User: The target is a DUF1795 domain-containing protein from Planctomycetia.

Target sequence: MSASYEKFGVRFLYPENWAVAEEQLNEWPRSVSVQSPTGAYWELQVYPSRMSPVRLTNEVLEAMRQIYTDIESKAVTEDLWSVTAKGYDLDFFCLDFLITCSVRCFRVGSRTCLLTCQAESREFESQQAVFAAITKSLLDNA

Starting nanobody, numbered sequentially along the chain: QVQLVESGGGLVQPGRSLRLSCAASGYIPIIGRMAWYRQAPGKQRELVASISLIGIALYADSVKGRFTISRDNGKNTVYLQMNSLKPEDTAVYYCNVNSPDYWGQGTQVTVSS

Structure prediction before any mutation:
């Protein structure tokens, strides 16, 4: 059904059959991700200070442009229940797959969260409700 | 769908340097950290260094000040510059991408006189 993750001041619920990967060094920033059996990814990076969401997401976009020269981007401002997030919706080809990636950055207390959801585009659409549920569970406990 | 190929390992004398490279091909998550792990005979695999998409590097205490991780996003390549090598650095070094977790085949580094 669902499993829970709770470490370094972060708590969220995720589908029980999704795999967890997390940063193993005891330093900041911290990262944790969950991956579906079908290749959908939800990843959270937590920075220990308040950072500019626009600046941080722009650094991500520029890094992505170095890797994926065919990338299409759309700037987004989105209200996520208790926070306003800024970021990008990205589409690009990797091998023969069209990939959709959602990048969002928002502040929670004294910290800054960088949230990335990614999958092959049709899988992304089918998993949007699951991504939203995980994100809501994160924010409900923030 | 992801291949990670390490290179640059070898036999060197203490105090010398080596530079490891790991080229990634195929699908790599845009947010994945790239990392180097190592495993010495009879020991568990340990994280040596990791580097984020935007260049934030983290190091194990045992290598701080001697090793430098870097990445070239345009080439999908991560590097480990290993200076002032010691016999205790002898291990198989593995390239890793986190999220999803992919591993290279490893490259042997041997530090011995």
């Amino acid at each position: 059904m669902s499993a829970s993750y709770e470490k370094f001041g972060v708590r969220f619920l995720y589908p029980e059959n999704w795999a967890v990967a997390e940063e193993q060094l005891n330093e900041w920033p911290r990262s944790v991700s969950v991956q579906s059996p079908t290749g959908a990814y939800w990843e959270l990076q937590v920075y220990p200070s308040r950072m500019s969401p626009v600046r941080l997401t722009n650094e991500v976009l520029e890094a992505m442009r170095q890797i994926y020269t065919d990338i299409e981007s759309k700037a987004v401002t989105e209200d996520l229940w208790s926070v306003t997030a800024k970021g990008y919706d990205l589409d690009f080809f990797c091998l023969d797959f069209l990939i959709t990636c959602s990048v969002r950055c928002f502040r929670v207390g004294s910290r800054t969260c960088l949230l990335t959801c990614q999958a092959e585009s049709r899988e992304f659409e089918s998993q949007q409700a699951v991504f939203a549920a995980i994100t809501k569970s994160l924010l409900d406990n923030a | 769908q992801v291949q990670l190929v390490e290179s640059g390992g070898g036999l060197v004398q203490p105090g010398r340097s080596l530079r490891l490279s790991c080229a990634a091909s195929g699908y790599i998550p845009i947010i994945g950290r790239m990392a180097w792990y190592r495993q010495a005979p009879g020991k568990q695999r340990e994280l040596v260094a990791s580097i984020s998409l935007i260049g934030i590097a983290l190091y194990a205490d045992s290598v701080k000040g001697r090793f430098t991780i870097s990445r070239d996003n345009g080439k999908n390549t991560v590097y480990l510059q290993m200076n002032s090598l010691k016999p205790e650095d002898t291990a198989v070094y593995y390239c890793n991408v986190n999220s999803p977790d992919y591993w290279g085949q490893g490259t042997q580094v041997t530090v011995s006189s």

Expert: All structures and binding outcomes here are model predictions, not measurements.

User: What do I31→F, L53→V and S99→E do to the nanobody?

Expert: I31 rests against target E43 and T116, L53 meets target A63 and M64, and S99 hydrogen-bonds to target S33. With the substitutions, predicted affinity falls sharply. No reliable binding arrangement emerges, so contacts cannot explain why.

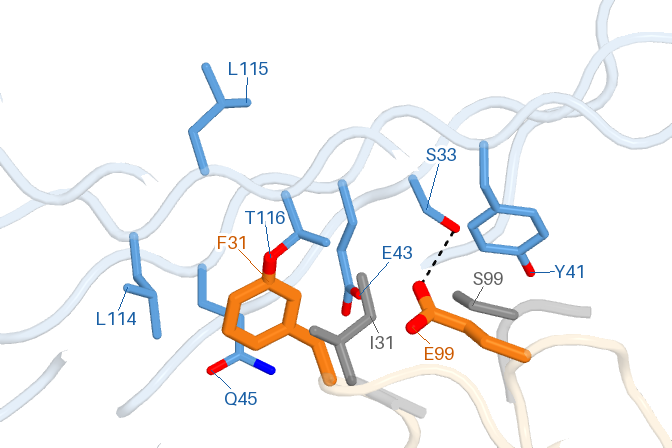
I31→F and S99→E near target S33, E43 and T116, with old side chains gray, new ones orange and target residues blue. Here and below, any dashes link polar atoms that lie close in one sampled model; only those that persist from model to model count as bonds in the text.

User: What about I31→S, L53→F and S99→R?

Expert: These disturb the same starting contacts and bring a large predicted loss. The binder cannot be placed with confidence, and no single substitution can be blamed.

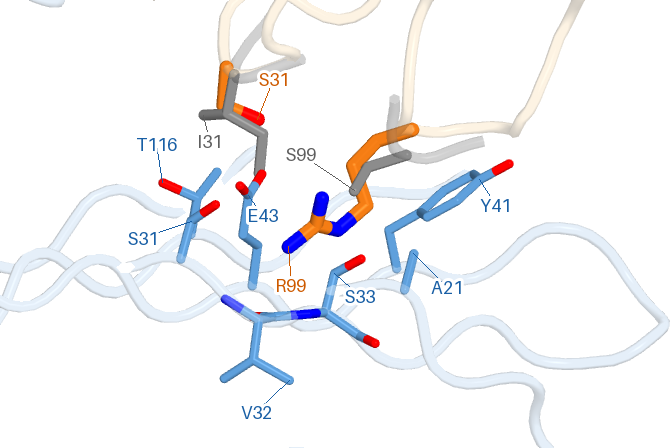
S99→R and I31→S, overlaid on the earlier pose, near target S33 and E43.

User: And I31→V, I54→T and L58→Y?

Expert: Besides I31's contacts, I54 lies against target helix residues E59 and V60, and L58 against target loop residues L25 and E27. This design is predicted to destabilize the complex. V31 shifts to target Q118, T54 keeps only target E59, and Y58 meets target Q24 and E27. Reduced hydrophobic contact may contribute.

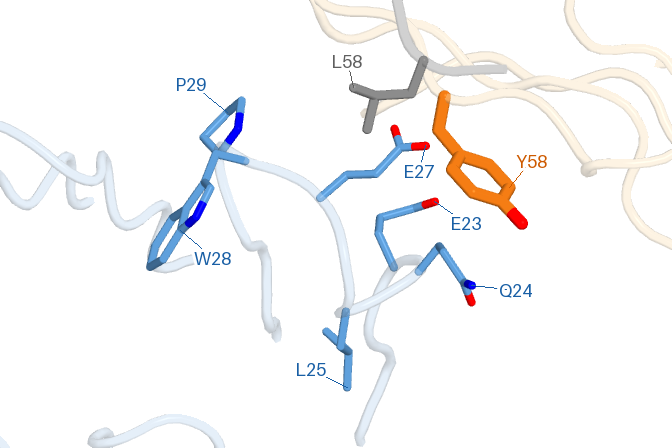
L58→Y beside target Q24, L25 and E27.

User: How do I28→T and I56→V fare?

Expert: I28 makes a backbone hydrogen bond with target Y68, while I56 sits against target P29 and Y47. Predicted affinity is about unchanged, so the starting design remains the baseline. T28 has no persistent contact and V56 only grazes target Y47, suggesting some tolerance at both positions.

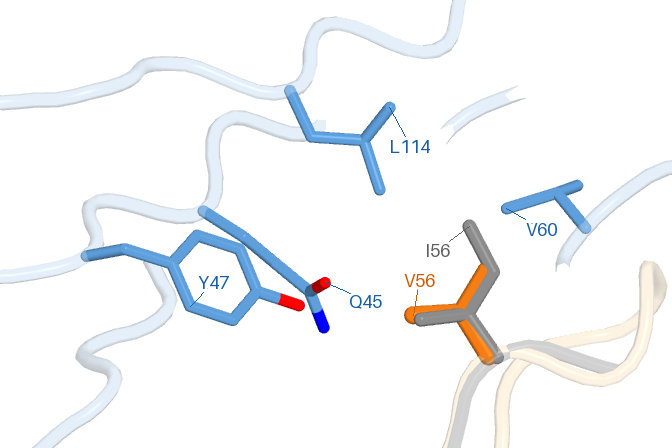
I56→V near target Y47, with the old binder overlaid on the new pose.

User: What happens with I30→W, L53→G and S99→W?

Expert: I30 nestles among target M64, Y68, F92 and C101, L53 touches the target helix, and S99 bonds to target S33. The predicted loss is large, leaving no dependable pose. Tryptophan may overfill that hydrophobic pocket, while glycine offers the helix no side chain.

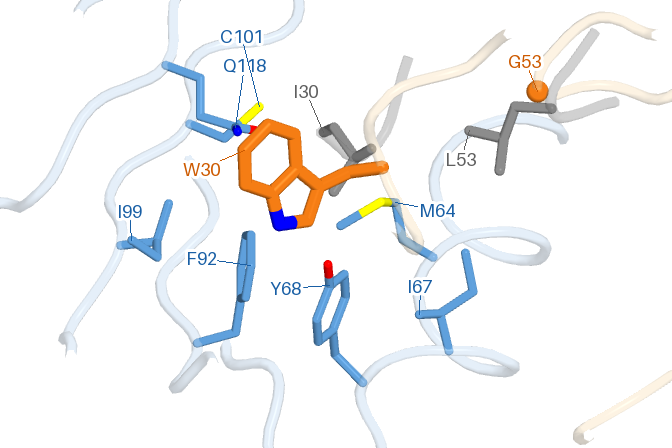
I30→W and L53→G, overlaid on the earlier pose, near target M64, Y68 and F92.

User: What about Y27→F and L58→N?

Expert: Y27, in CDR1, touches target C94 and hydrogen-bonds to target Q118. L58, in CDR2, meets target L25 and E27. Predicted affinity rises, making this the baseline. F27 contacts target C94 and I99, while N58 keeps leucine's partners. Phenylalanine may suit that nonpolar patch, and asparagine the acidic loop, but their contributions cannot be separated.

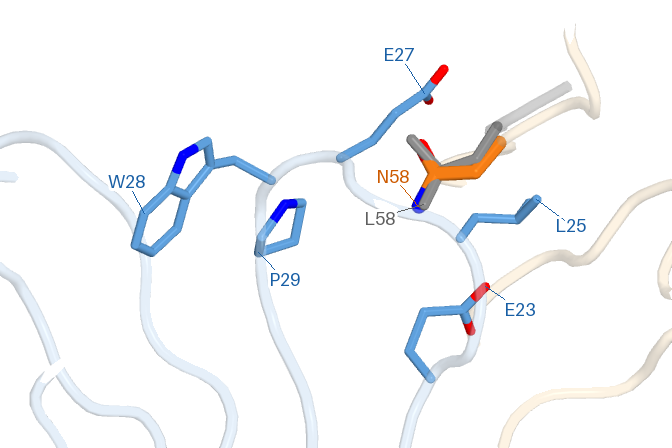
L58→N beside target L25 and E27.

User: And G32→D with S52→T?

Expert: G32 only brushes target Y41, and S52 has no lasting contact. The pair gives a predicted gain and is kept. D32 hydrogen-bonds to target Q45 and presses against target E43 despite their like charges, while T52 grazes target P29. Binder P29 also gains contacts with target Y68, F92 and C94. These additions may outweigh the repulsion.

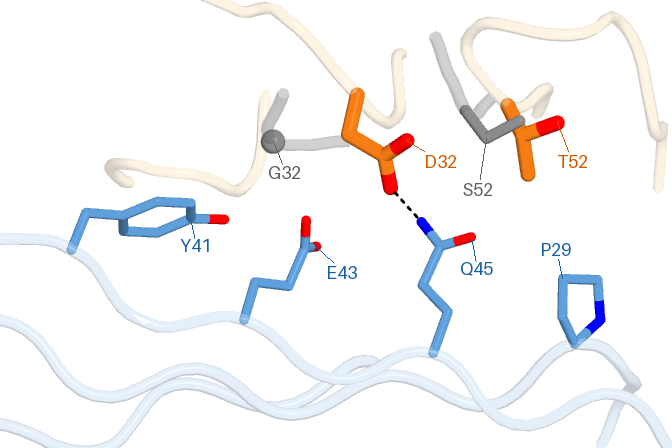
G32→D and S52→T with target P29, E43 and Q45.

User: What follows from I30→L, S99→F and P100→Q?

Expert: In this baseline, I30 touches target M64, C101 and Q118, S99 hydrogen-bonds to target Y41, and P100 skims target Q35. The design is predicted to stabilize the complex and becomes the baseline. L30 meets target Y41 and M64, F99 lies against target E22 and E23, and Q100 lightly touches the target's strands. Broader CDR3 coverage may help, although binder R33 loses its packing against target E23.

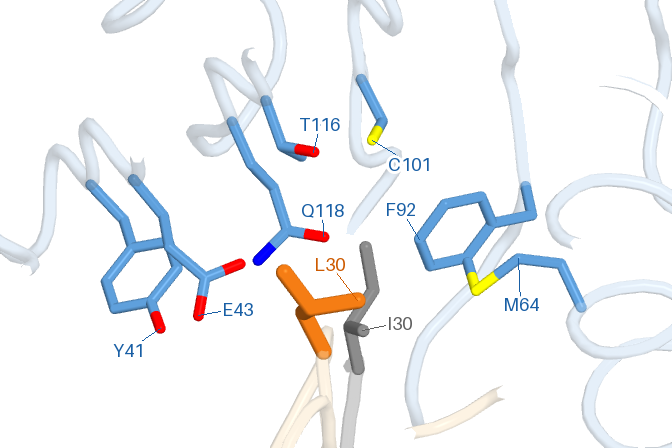
I30→L among target Y41, M64 and C101.

User: How about P29→G, L53→I and I54→V?

Expert: Binder P29 touches target C94 and I99 and makes a backbone hydrogen bond with target Y68. L53 and I54 line the target helix. Predicted affinity falls. G29 keeps the bond, and I53 and V54 add target V60 and L56 respectively. However, binder F27 loses packing against target C94, L95 and F97, which may offset those additions.

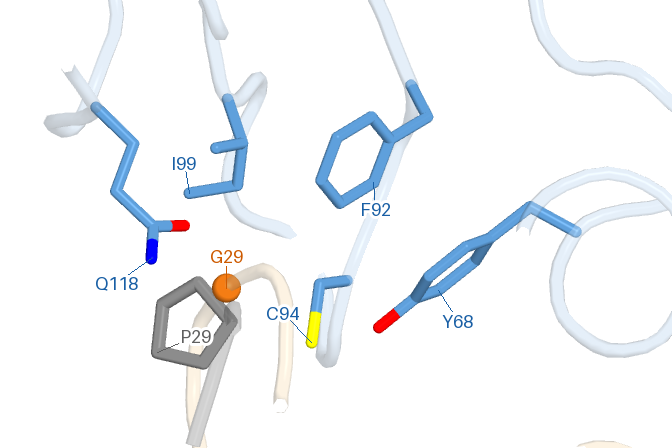
P29→G near target Y68, C94 and I99.

User: And I28→P, P29→G and D32→T?

Expert: Binder I28 and P29 both make backbone bonds with target Y68, and D32 contacts target E43 and Q45. A predicted gain makes this the baseline. P28 brushes target C94, L95 and I99, G29 keeps its bond, and T32 hydrogen-bonds to target E43. Elsewhere, N58 gains hydrogen bonds to target E23 and the backbone of target P29, and Y59 gains a backbone bond with target E27. Replacing a repelling carboxylate with a hydroxyl plausibly helps, though it is not tested alone.

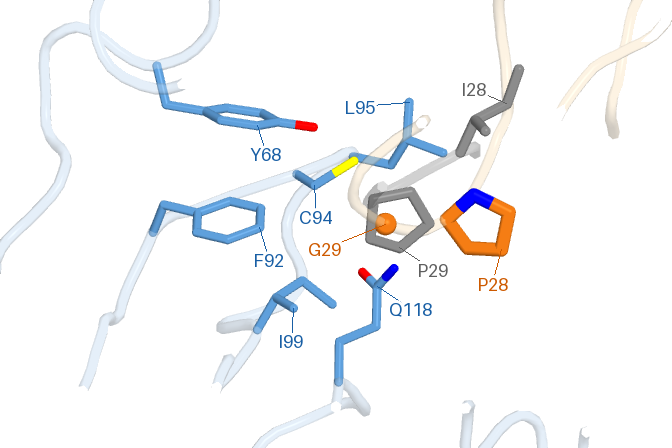
P29→G and I28→P near target Y68, C94 and L95.

User: What do P28→I, I54→K and N58→H do?

Expert: P28 skims the patch around target L95, I54 meets target E59 and V60, and N58 bonds to target E23 and P29. The result is a predicted loss. I28 reaches target F97, K54 forms a salt bridge with target E59, and H58 bonds to the backbone of target W28 and P29, but not to target E23. These mostly attractive contacts do not clearly explain the loss.

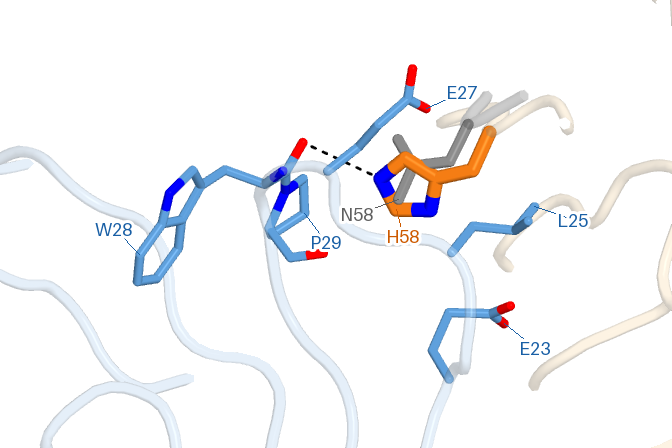
N58→H beside target E23, W28 and P29.

User: What about I56→P with N58→F?

Expert: I56 rests on target P29 and Y47, near N58's bonds to the target loop. Predicted affinity falls. P56 loses target Y47, and F58 spreads over the loop without hydrogen bonding. Y59's backbone bond also disappears, so the extra packing may not repay the lost polar contacts.

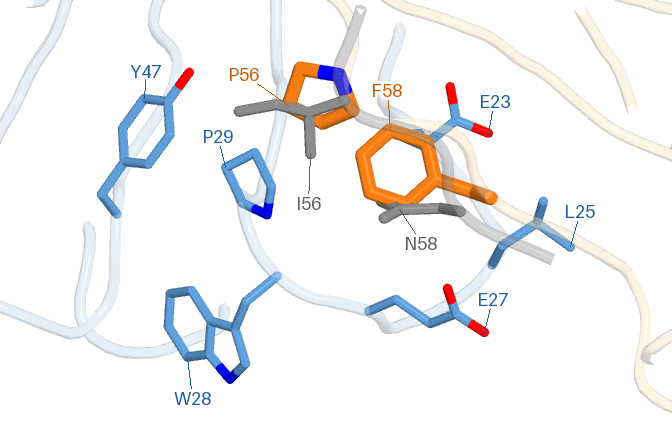
N58→F and I56→P with target E23, P29 and Y47.

User: And N58→F with F99→W?

Expert: N58 bonds to that loop, and F99 leans on target E23. The pair is predicted to destabilize the complex. W99 adds target A21, while F58 touches target L25, E27 and P29. The hydrogen bonds from binder positions 58 and 59 vanish again, implicating phenylalanine without isolating it.

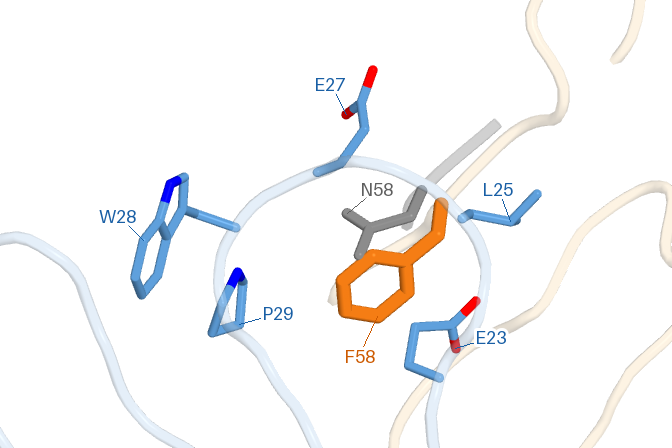
N58→F beside target L25, E27 and P29.

User: How do F27→L, N58→K and F99→Y compare?

Expert: F27 now only grazes target C94 and L95, while N58 and F99 share target E23. Predicted affinity holds roughly steady, and the baseline stays. L27 keeps the light contacts, and Y99 spans target A21 through E23. K58 retains the bond to target P29's backbone but only packs against target E23. Its positive charge may compensate in these acidic surroundings.

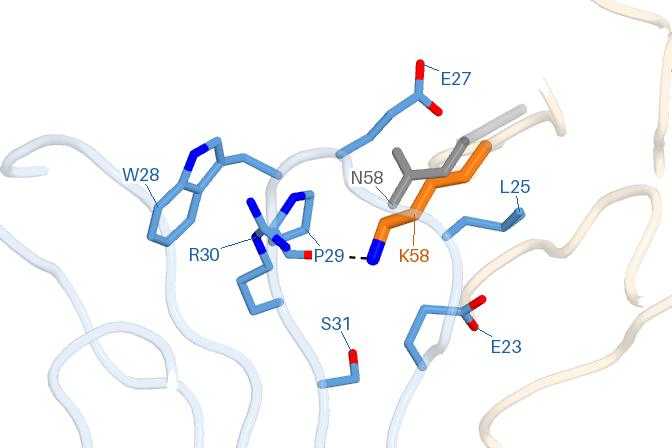
N58→K near target E23, E27 and P29.

User: What happens with F27→I, R33→P and Q100→T?

Expert: F27's contacts are light, but R33 forms a salt bridge with target E23 and a hydrogen bond with target S31, and Q100 bonds to target Q35. Predicted affinity falls steeply. I27 now meets target A63, P33 target C94 and L95, and T100 target I67. Such different partners suggest a reoriented binder, perhaps because proline removes a charged anchor and distorts CDR1.

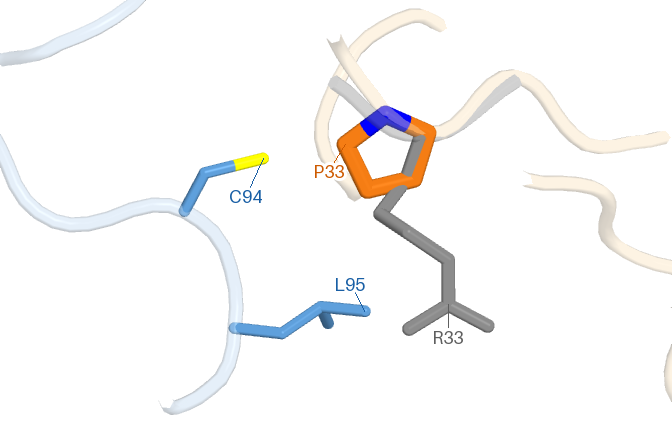
R33→P near target C94 and L95, with the old binder overlaid on the new pose.

User: And G29→V, T32→M and S50→K?

Expert: The old residues hydrogen-bond to target Y68, E43 and E23, respectively. This design brings a predicted loss. V29 keeps its backbone bond, but M32 merely packs against target E43 and T116, and K50 against target E23. N58 also loses its bond to target E23, and R33 its bond to target S31. The longer side chains may disrupt this polar network.

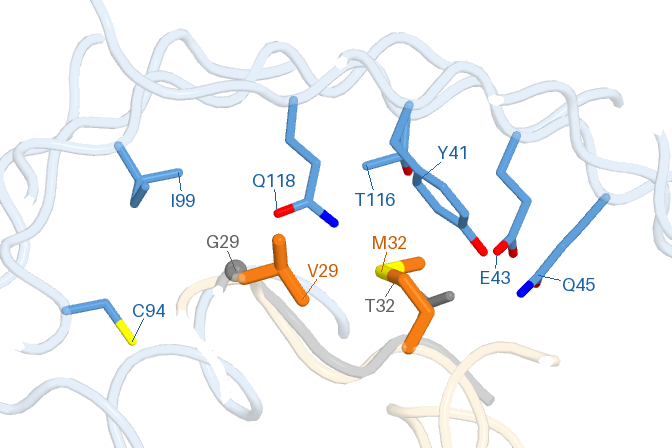
T32→M and G29→V near target E43, C94 and T116.

User: What about G29→M, L30→W and N58→G?

Expert: G29 bonds to target Y68, L30 touches target M64 and makes a backbone bond with target Q118, and N58 holds the target loop. The design is predicted to destabilize the complex greatly. M29 moves to target Q35, W30 just brushes target L95, and G58 scarcely reaches the loop. Both designs containing W30 fare very poorly, suggesting excess bulk, though each carries other substitutions.

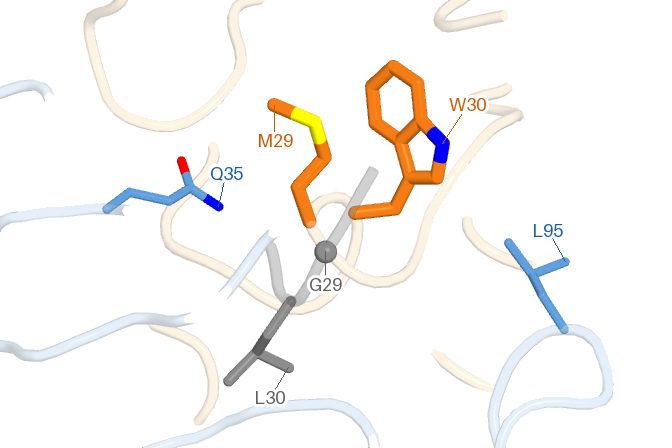
L30→W and G29→M near target Q35 and L95, with the old binder overlaid on the new pose.

User: Which design is best overall?

Expert: The current baseline, with a confidently modelled interface and a large predicted gain over the start. It carries Y27→F, I28→P, P29→G, I30→L, G32→T, S52→T, L58→N, S99→F and P100→Q.

Final sequence: QVQLVESGGGLVQPGRSLRLSCAASGFPGLITRMAWYRQAPGKQRELVASITLIGIANYADSVKGRFTISRDNGKNTVYLQMNSLKPEDTAVYYCNVNFQDYWGQGTQVTVSS

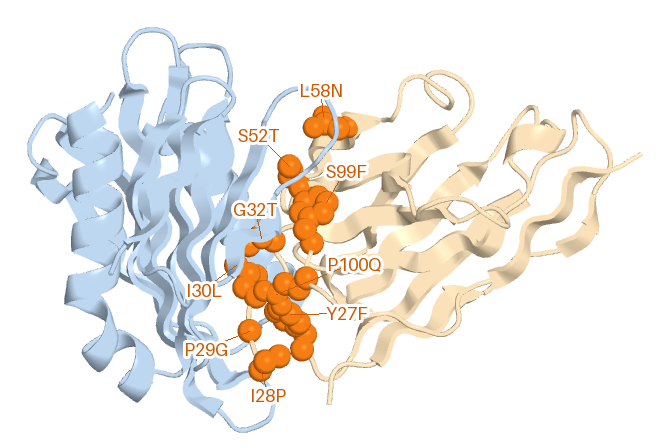
The final complex, with the target pale blue, the binder pale orange and side chains differing from the start as orange spheres.

User: What does this target want from a binder?

Expert: The predictions favor moderate hydrophobic side chains beside a polar network, although every substitution was assessed in combination. Aliphatic L30, L53 and I54 cover the target helix from E59 to M64, with I56 against target P29 and Y47. The backbone at binder positions 29 and 30 bonds to target Y68 and Q118.

The acidic surface appears to favor hydrogen-bond donors and well-placed positive charges: T32 for target E43, the trio R33, S50 and N58 for target E23, and framework K64 for target E27. In CDR3, an aromatic residue at 99 covers target E23, and polar Q100 bonds to target Q35.

The predictions argue against tryptophan at binder position 30, replacing I31, long side chains at 32 and 50, proline at 33, and aromatic rings or glycine at 58. They generally favor preserving the hydrogen bonds to the target's acidic loop over adding bulk against it.